Engineer: An arginine sits between a tryptophan and a serine in a loop of our target, a DUF982 domain-containing protein from an unclassified Mesorhizobium. The binder is an antibody Fv, with its heavy chain (HC) and light chain (LC) each numbered sequentially.

The target is: MLTFSSPVRVKSPRIGITREVNNVETAAEELLTWRSRSITWKAAIAACLAAKEGTGTAEEARAKFQIAAKAYGVLR

The starting design is: VH: EVQLVQSGAEVKKPGESLKISCQAFGYGLTLILIEWIRQMPGQGLEWIGLILIDLSAPNYNENFKGQATLSADKSSSTAYLQWSSLKASDTAMYFCAREEIIEPEETDIYYWGQGTMVTVSS VL: DVVMTQTPLSLPVTPGEPASISCTSGQSLVDSDGDTYVHWYLQKPGQSPKLLIYKSSYRASGVPDRFSGSGSGTDFTLKISRVEAEDVGVYFCSQYLESSVTFGQGTKLEIK

Predicted complex (target, then binder):
Amino acid sequence: MLTFSSPVRVKSPRIGITREVNNVETAAEELLTWRSRSITWKAAIAACLAAKEGTGTAEEARAKFQIAAKAYGVLR
Amino acid sequence: EVQLVQSGAEVKKPGESLKISCQAFGYGLTLILIEWIRQMPGQGLEWIGLILIDLSAPNYNENFKGQATLSADKSSSTAYLQWSSLKASDTAMYFCAREEIIEPEETDIYYWGQGTMVTVSS
Amino acid sequence: DVVMTQTPLSLPVTPGEPASISCTSGQSLVDSDGDTYVHWYLQKPGQSPKLLIYKSSYRASGVPDRFSGSGSGTDFTLKISRVEAEDVGVYFCSQYLESSVTFGQGTKLEIK
């Protein structure tokens, strides 16, 4: 499990409440529920893939995911 | 320049399962996001879900959870749709479609497969 | 699921005349990023659907400028300024809000 040092909190579109995203797999799942495919979204997905493949880190994926969540308007 | 090639038509009986495929071809294929959509005869379109092949990570229409299963093979750039316990009402043309992710911010081109006709009759 | 209602369901048109197709939703379709993910597709007879308009008003690559889209919030319109014979087929609107994707019922455009 590629775990974040601290969770990223986001508004979940399915349940309307805050979701704590604490690892790379969960971040990828959340990203796939968003309809925006912006440059920040692409960077977050790519960072998740890199972390899973061992060419990047979980903390880099966390940073990119947080940026994408802010750009999408769901960061809590 | 991207092509999606789907597996051939299938004739099924109620209660049987389905597994159809969608293979992406193209130059420089990365971040392959495949959507599955069906069109029942003489009716509109229903979204089943999507899968990012690169991570084998699906997202489902809630109405089809428990019936549809999306999977992928990254090495062959192929997405699969499995459907359990088919009913006659599942008779439809099943399409896959790929969203082209275009820099910097837009998705403005969809490539659709040719469709897979699935007929379920008793 | 967000219901998308298309009108009309059947649209006979004389070539060279304008056509207009309406799509309405029961809730605002502005996404969390401030964008509206309403798309329009044309399915010609015997073919797969093809994208015409994305995000309410942007023409997809290769789509003639006689096609235009407009609308915001709950009401969306596809217009064809001068209908040509190759425009026949079924037009669908779609919405992509949150994790829900739904389509309108379709509008069959025919030459009368």

Analyst: That is the target's Arg35, and the site spans its loop and nearby helices. Every structure and outcome here is a computational prediction, not an assay result. We compare each candidate with the baseline, the best design so far.

Engineer: What happens with LC serine 99 to threonine?

Analyst: Ser99, in CDR-L3, rests against the target's Thr33. The predicted effect is negative. The binder adopts a different pose, with Thr99 touching the target's Arg35 and hydrogen bonding to Trp34, Ser36 and Arg37, each bond involving backbone. The added methyl may not fit the original arrangement.

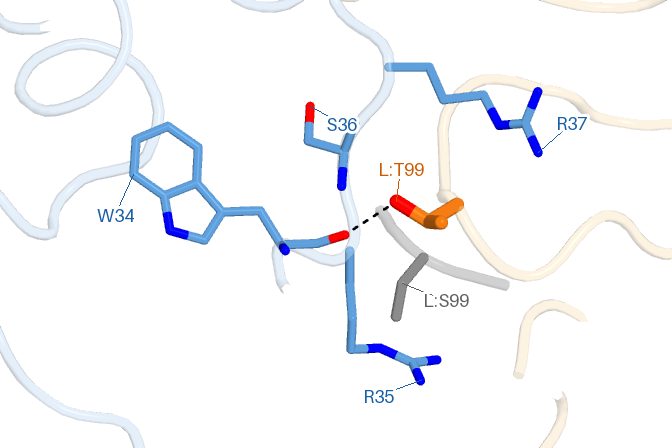
LC serine 99 to threonine near target Trp34 to Arg37, with the old binder overlaid on the new pose (old side chain gray, new orange, target blue). Only one of the repeated predictions is pictured each time, with dashes for its possible hydrogen bonds; the text goes by what most predictions agree on, which may be fewer bonds.

Engineer: And LC tyrosine 37 to glutamate?

Analyst: Tyr37, in CDR-L1, lies against the target's Arg35 and Ser36. This brings a large predicted loss, and the binder cannot be placed reliably. An acid near arginine sounds attractive, but it probably cannot replace the ring's broad surface.

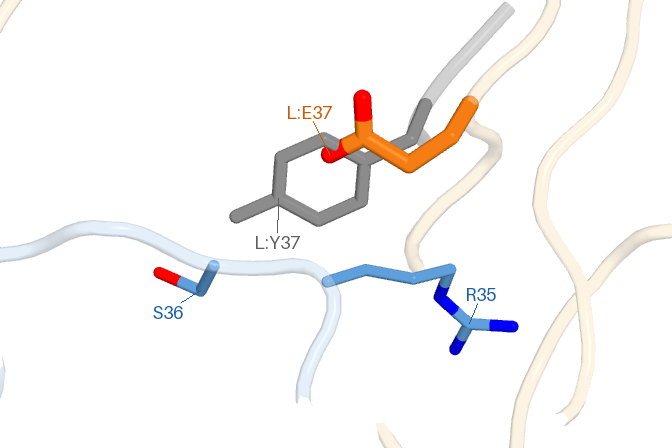
LC tyrosine 37 to glutamate, with target Arg35 and Ser36.

Engineer: How about LC aspartate 33 to glycine?

Analyst: Asp33 leans on the target's Tyr72, and their backbones share a hydrogen bond. The candidate underperforms in silico, with an uncertain pose. Glycine could still make that bond, but it offers no side chain and may loosen CDR-L1.

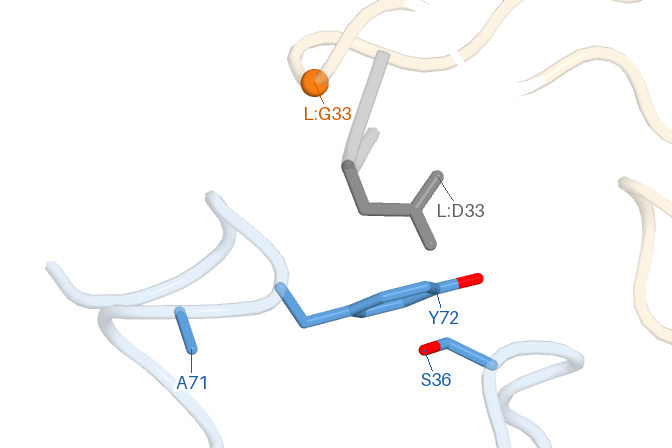
LC aspartate 33 to glycine, overlaid on the earlier pose, with target Ser36, Ala71 and Tyr72.

Engineer: What does reversing a charge do, with HC glutamate 99 to lysine?

Analyst: Glu99, in CDR-H3, forms a salt bridge with the target's Arg37. The prediction is essentially unchanged, though Lys99 makes no lasting target contact. That bridge seems to contribute little here, so the baseline keeps glutamate.

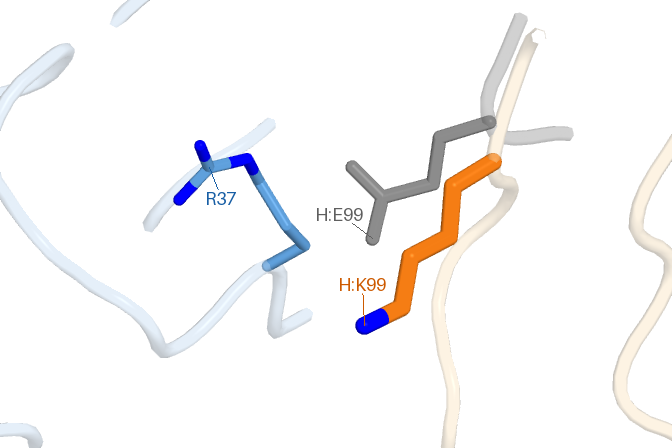
HC glutamate 99 to lysine, with target Arg37.

Engineer: What about HC leucine 33 to histidine?

Analyst: Leu33, in CDR-H1, only grazes the target's Leu32 and Arg37. The predicted effect is strongly negative, and no dependable pose emerges. Such faint contacts don't explain it; perhaps leucine supports the neighbouring binder loops in a way a polar ring cannot.

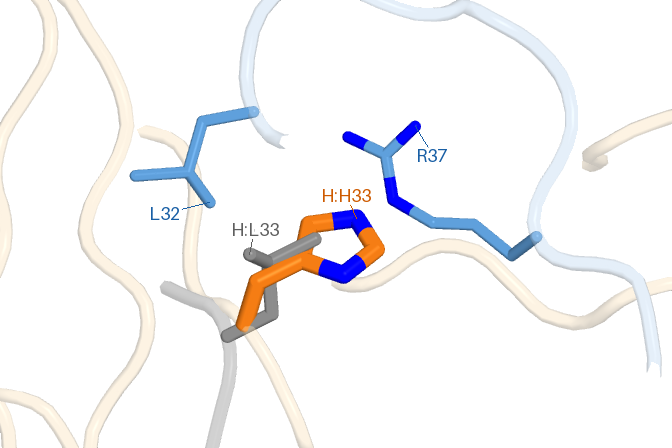
HC leucine 33 to histidine, with target Leu32 and Arg37.

Engineer: How does HC leucine 55 to phenylalanine fare?

Analyst: Leu55, in CDR-H2, meets the target's helical Leu49. The result is a predicted loss. Phe55 reaches the target's Glu25, Ala28, Cys48, Leu49 and Lys52, and HC Leu31 gains contact with Leu49, but LC Asp31 loses its hydrogen bond to the target's Tyr72. The ring may shift the binder at the other chain's expense.

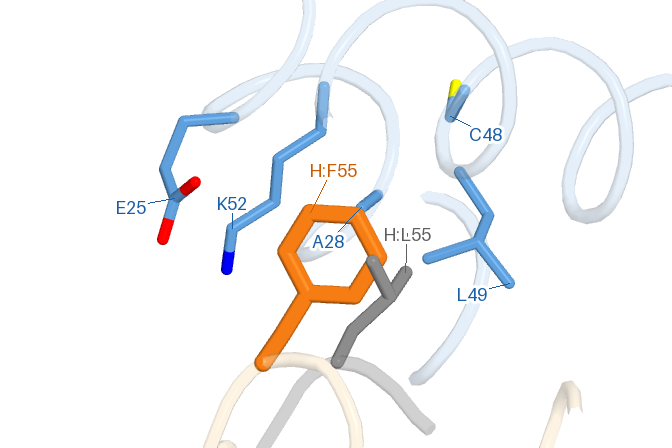
HC leucine 55 to phenylalanine, with target Glu25, Ala28, Cys48, Leu49 and Lys52.

Engineer: And HC isoleucine 101 to leucine?

Analyst: Ile101, in CDR-H3, sits against the target's Lys42. Candidate and baseline come out about level in silico. Leu101 touches the target's Arg37 and hydrogen bonds to Lys42 through its own backbone, apparently an even trade. Isoleucine stays.

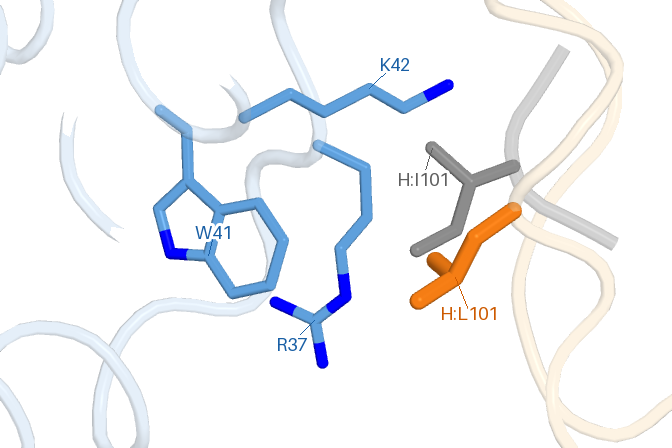
HC isoleucine 101 to leucine, with target Arg37, Trp41 and Lys42.

Engineer: What about HC leucine 50 to isoleucine?

Analyst: Leu50, in CDR-H2, makes a hydrophobic contact with the target's Leu32. This candidate badly underperforms in silico and has no trustworthy pose. The side chains are the same size, so the likely problem is isoleucine's branch next to the backbone.

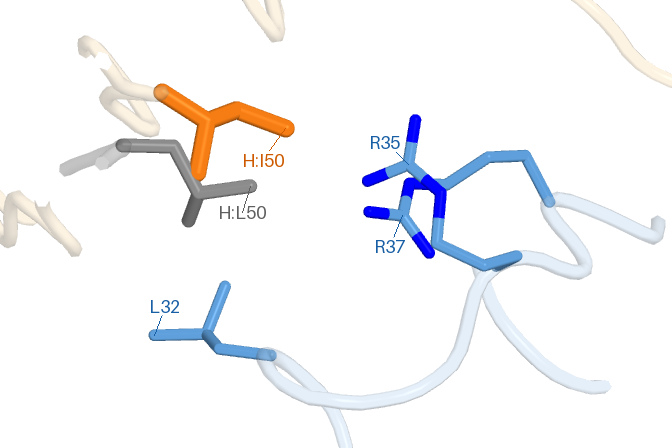
HC leucine 50 to isoleucine, with target Leu32, Arg35 and Arg37.

Engineer: What comes of LC leucine 97 to phenylalanine?

Analyst: Leu97, in CDR-L3, just brushes the target's Arg35. The swap gives a predicted gain and joins the baseline. Phe97 has no consistent target contact, so the interface offers no direct explanation. The ring might steady its own loop.

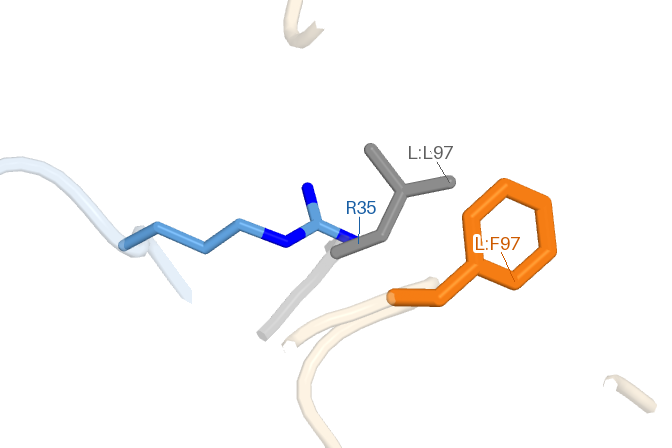
LC leucine 97 to phenylalanine, with target Arg35.

Engineer: And LC tyrosine 37 to tryptophan?

Analyst: Tyr37 still covers the target's Arg35 and Ser36. The predicted loss is large, with no reliable placement. Taken with glutamate, this suggests that the position needs tyrosine's particular size and shape, and that being aromatic is not enough.

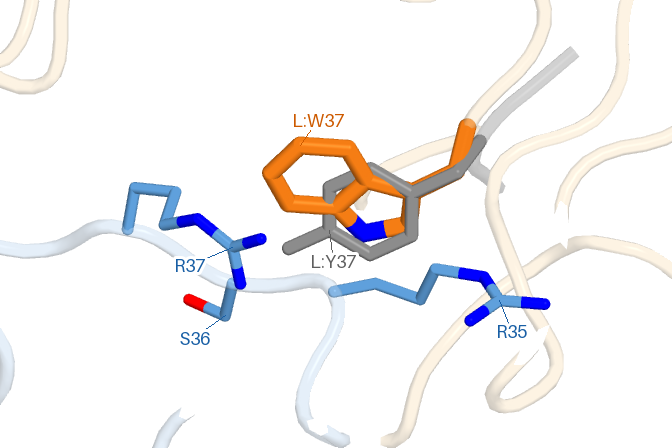
LC tyrosine 37 to tryptophan, with target Arg35, Ser36 and Arg37.

Engineer: How about LC aspartate 33 to glutamate?

Analyst: Asp33 has its backbone bond and close contact with the target's Tyr72. The predicted effect is sharply negative. Glu33 finds no stable contact, and LC Asp31 and Ser32 lose their hold on Tyr72 as well. The charge is preserved, so the extra length probably disrupts the loop's fit.

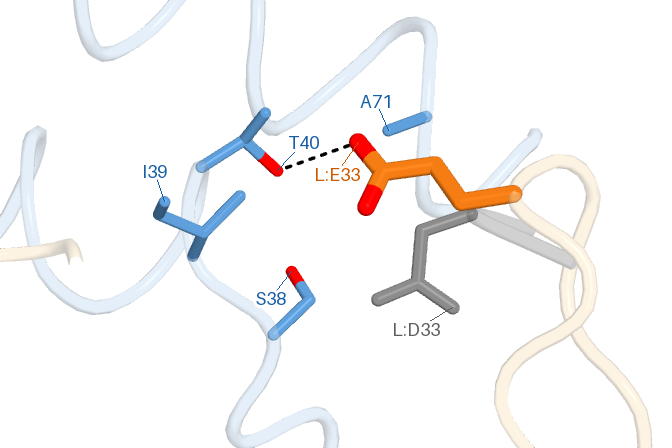
LC aspartate 33 to glutamate, with the old binder overlaid on the new pose, near target Ser38, Ile39, Thr40 and Ala71.

Engineer: What happens with LC aspartate 31 to glycine?

Analyst: Asp31 touches the target's Tyr72 and hydrogen bonds to it. The candidate underperforms the baseline in silico. Gly31 keeps no regular target contact, which suggests that the aspartate helps anchor CDR-L1.

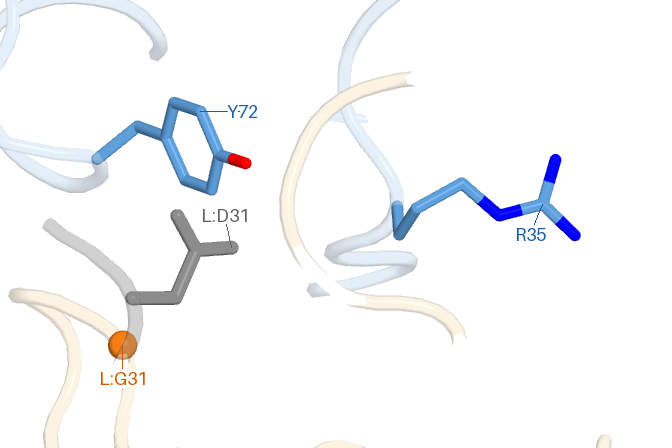
LC aspartate 31 to glycine, with target Arg35 and Tyr72.

Engineer: And LC serine 99 to isoleucine?

Analyst: In this baseline, Ser99 contacts the target's Thr33 and hydrogen bonds to its Arg14. A large predicted loss follows, and the pose is unresolved. Isoleucine branches like threonine but is bigger and has no hydroxyl, so a small polar residue seems to fit best.

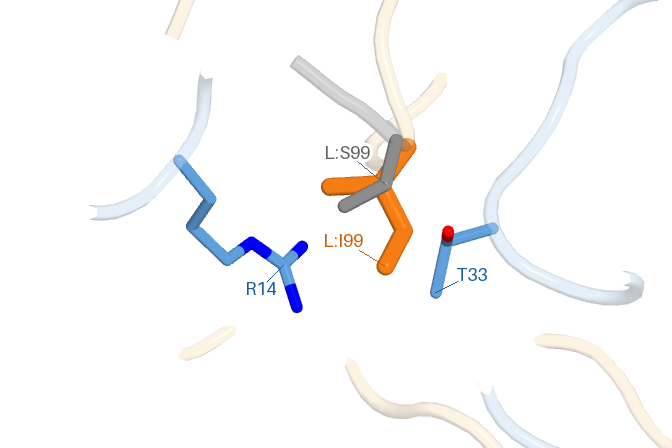
LC serine 99 to isoleucine, overlaid on the earlier pose, with target Arg14 and Thr33.

Engineer: What about LC aspartate 33 to methionine?

Analyst: The starting point is again Asp33, nestled against the target's Tyr72 with a backbone bond. Methionine underperforms by a wide margin in silico. It only skims the target's Ala71 and Tyr72, and LC Asp31 lets go of Tyr72. Both longer replacements cost more than glycine, hinting that space is tight.

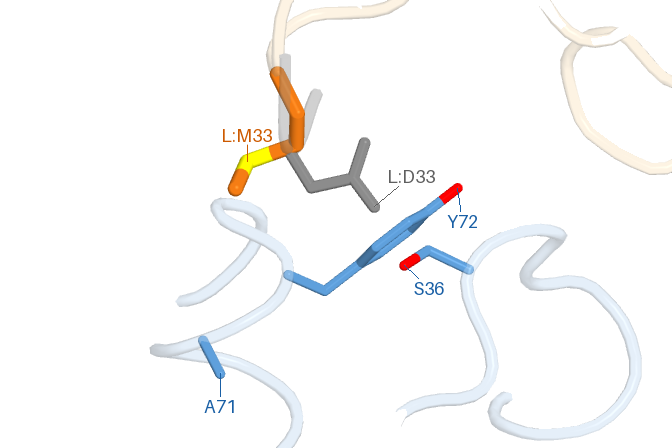
LC aspartate 33 to methionine, with target Ser36, Ala71 and Tyr72.

Engineer: How does LC phenylalanine 97 to methionine do?

Analyst: Phe97 has no persistent contact with the target. The predicted effect is heavily negative. Met97 lightly touches the target's Arg35, and HC Pro104 gains contact with its Ile39, neither of which explains the loss. Phenylalanine's edge over both leucine and methionine may come from a rigid ring supporting CDR-L3.

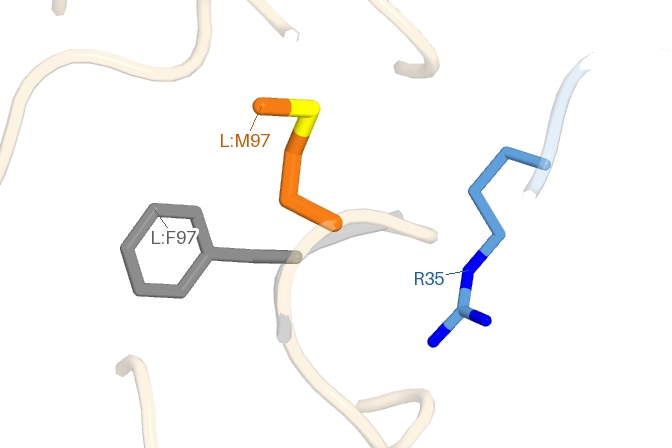
LC phenylalanine 97 to methionine, with target Arg35.

Engineer: And HC alanine 57 to valine?

Analyst: Ala57, in CDR-H2, scarcely reaches the target's Leu32. Valine outperforms it in silico and is carried forward. Val57 sits against the target's Ala28, Glu29 and Leu32, while HC Asn59 gains contact with its Thr33. The added methyls plausibly fill a gap along the helix.

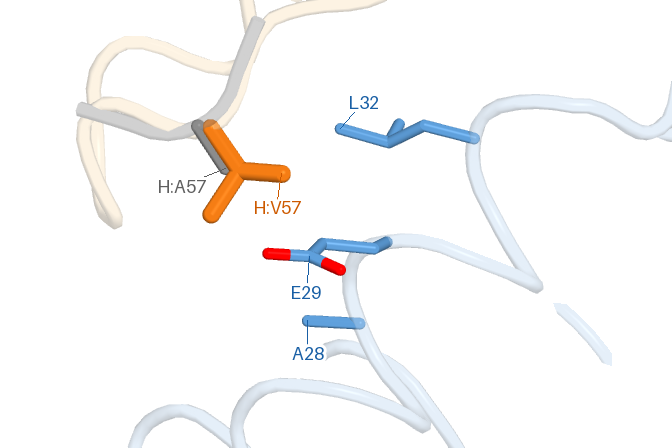
HC alanine 57 to valine, with target Ala28, Glu29 and Leu32.

Engineer: What about HC isoleucine 101 to leucine together with LC serine 56 to valine?

Analyst: Ile101 now rests on the target's Arg37, while Ser56, in CDR-L2, has no sustained target contact. The pair yields a predicted gain, and both swaps stay. Leu101 meets the target's Arg37 and Trp41, and its backbone bonds to Lys42; Val56 makes no steady contact. HC Glu103 gains a backbone bond to Lys42 too, and HC Glu106 touches Arg37 and bonds to the backbone of the target's Ser38. CDR-H3 may be better seated, but neither swap can take the credit: leucine alone is neutral on an earlier baseline, and this valine never appears alone.

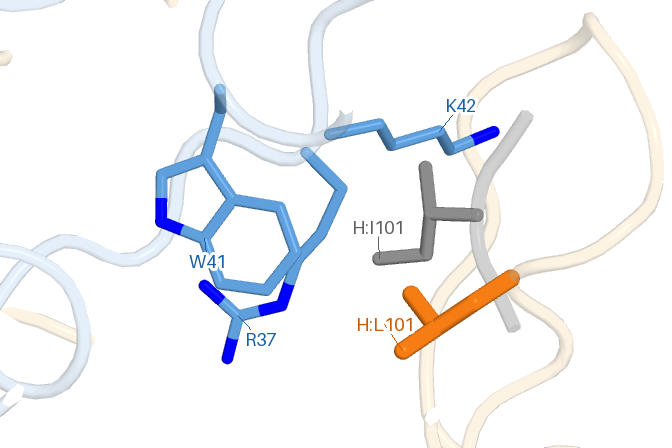
HC isoleucine 101 to leucine, with the old binder overlaid on the new pose, near target Arg37, Trp41 and Lys42.

Engineer: Which design is best overall?

Analyst: That last candidate, carrying HC Val57 and Leu101 with LC Val56 and Phe97. It far outperforms the start in silico, and its interface is predicted with confidence.

Its sequence is: VH: EVQLVQSGAEVKKPGESLKISCQAFGYGLTLILIEWIRQMPGQGLEWIGLILIDLSVPNYNENFKGQATLSADKSSSTAYLQWSSLKASDTAMYFCAREELIEPEETDIYYWGQGTMVTVSS VL: DVVMTQTPLSLPVTPGEPASISCTSGQSLVDSDGDTYVHWYLQKPGQSPKLLIYKVSYRASGVPDRFSGSGSGTDFTLKISRVEAEDVGVYFCSQYFESSVTFGQGTKLEIK

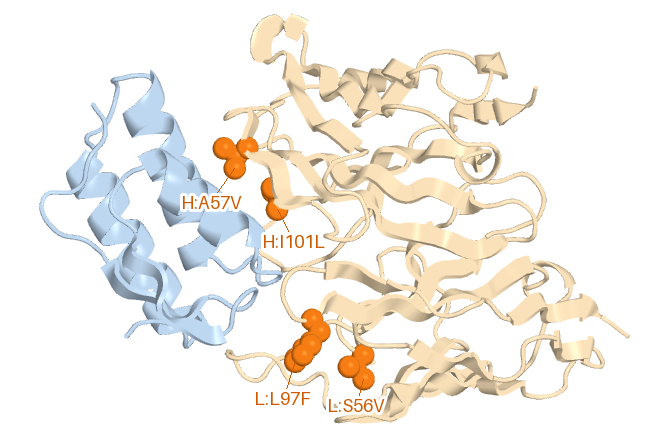
The final complex, with the target pale blue, the binder pale orange and side chains that differ from the start as orange spheres.

Engineer: So what does this target want from a binder?

Analyst: Along the target's helices, the predictions favor well-fitted aliphatic side chains: HC Leu50, Leu52 and Val57 around Leu32, and HC Leu55 against Leu49. In the final model, the target's Arg35 lies against LC Tyr37 and Tyr96 and forms salt bridges with HC Glu35, Glu99 and Asp108. Of those acids, only Glu99 is swapped, with little effect on the starting design. HC Leu101 and its neighbours cover the target's Arg37 to Lys42.

The predictions also favor short aspartates at LC 31 and 33 for the target's Tyr72, a small serine at LC 99 beside its Thr33, and HC Leu33 and LC Phe97 as likely internal supports. They argue against longer side chains or glycine at LC 33, glycine at LC 31, replacing LC Tyr37, branching next to the backbone at HC 50 or LC 99, and a bulky ring at HC 55.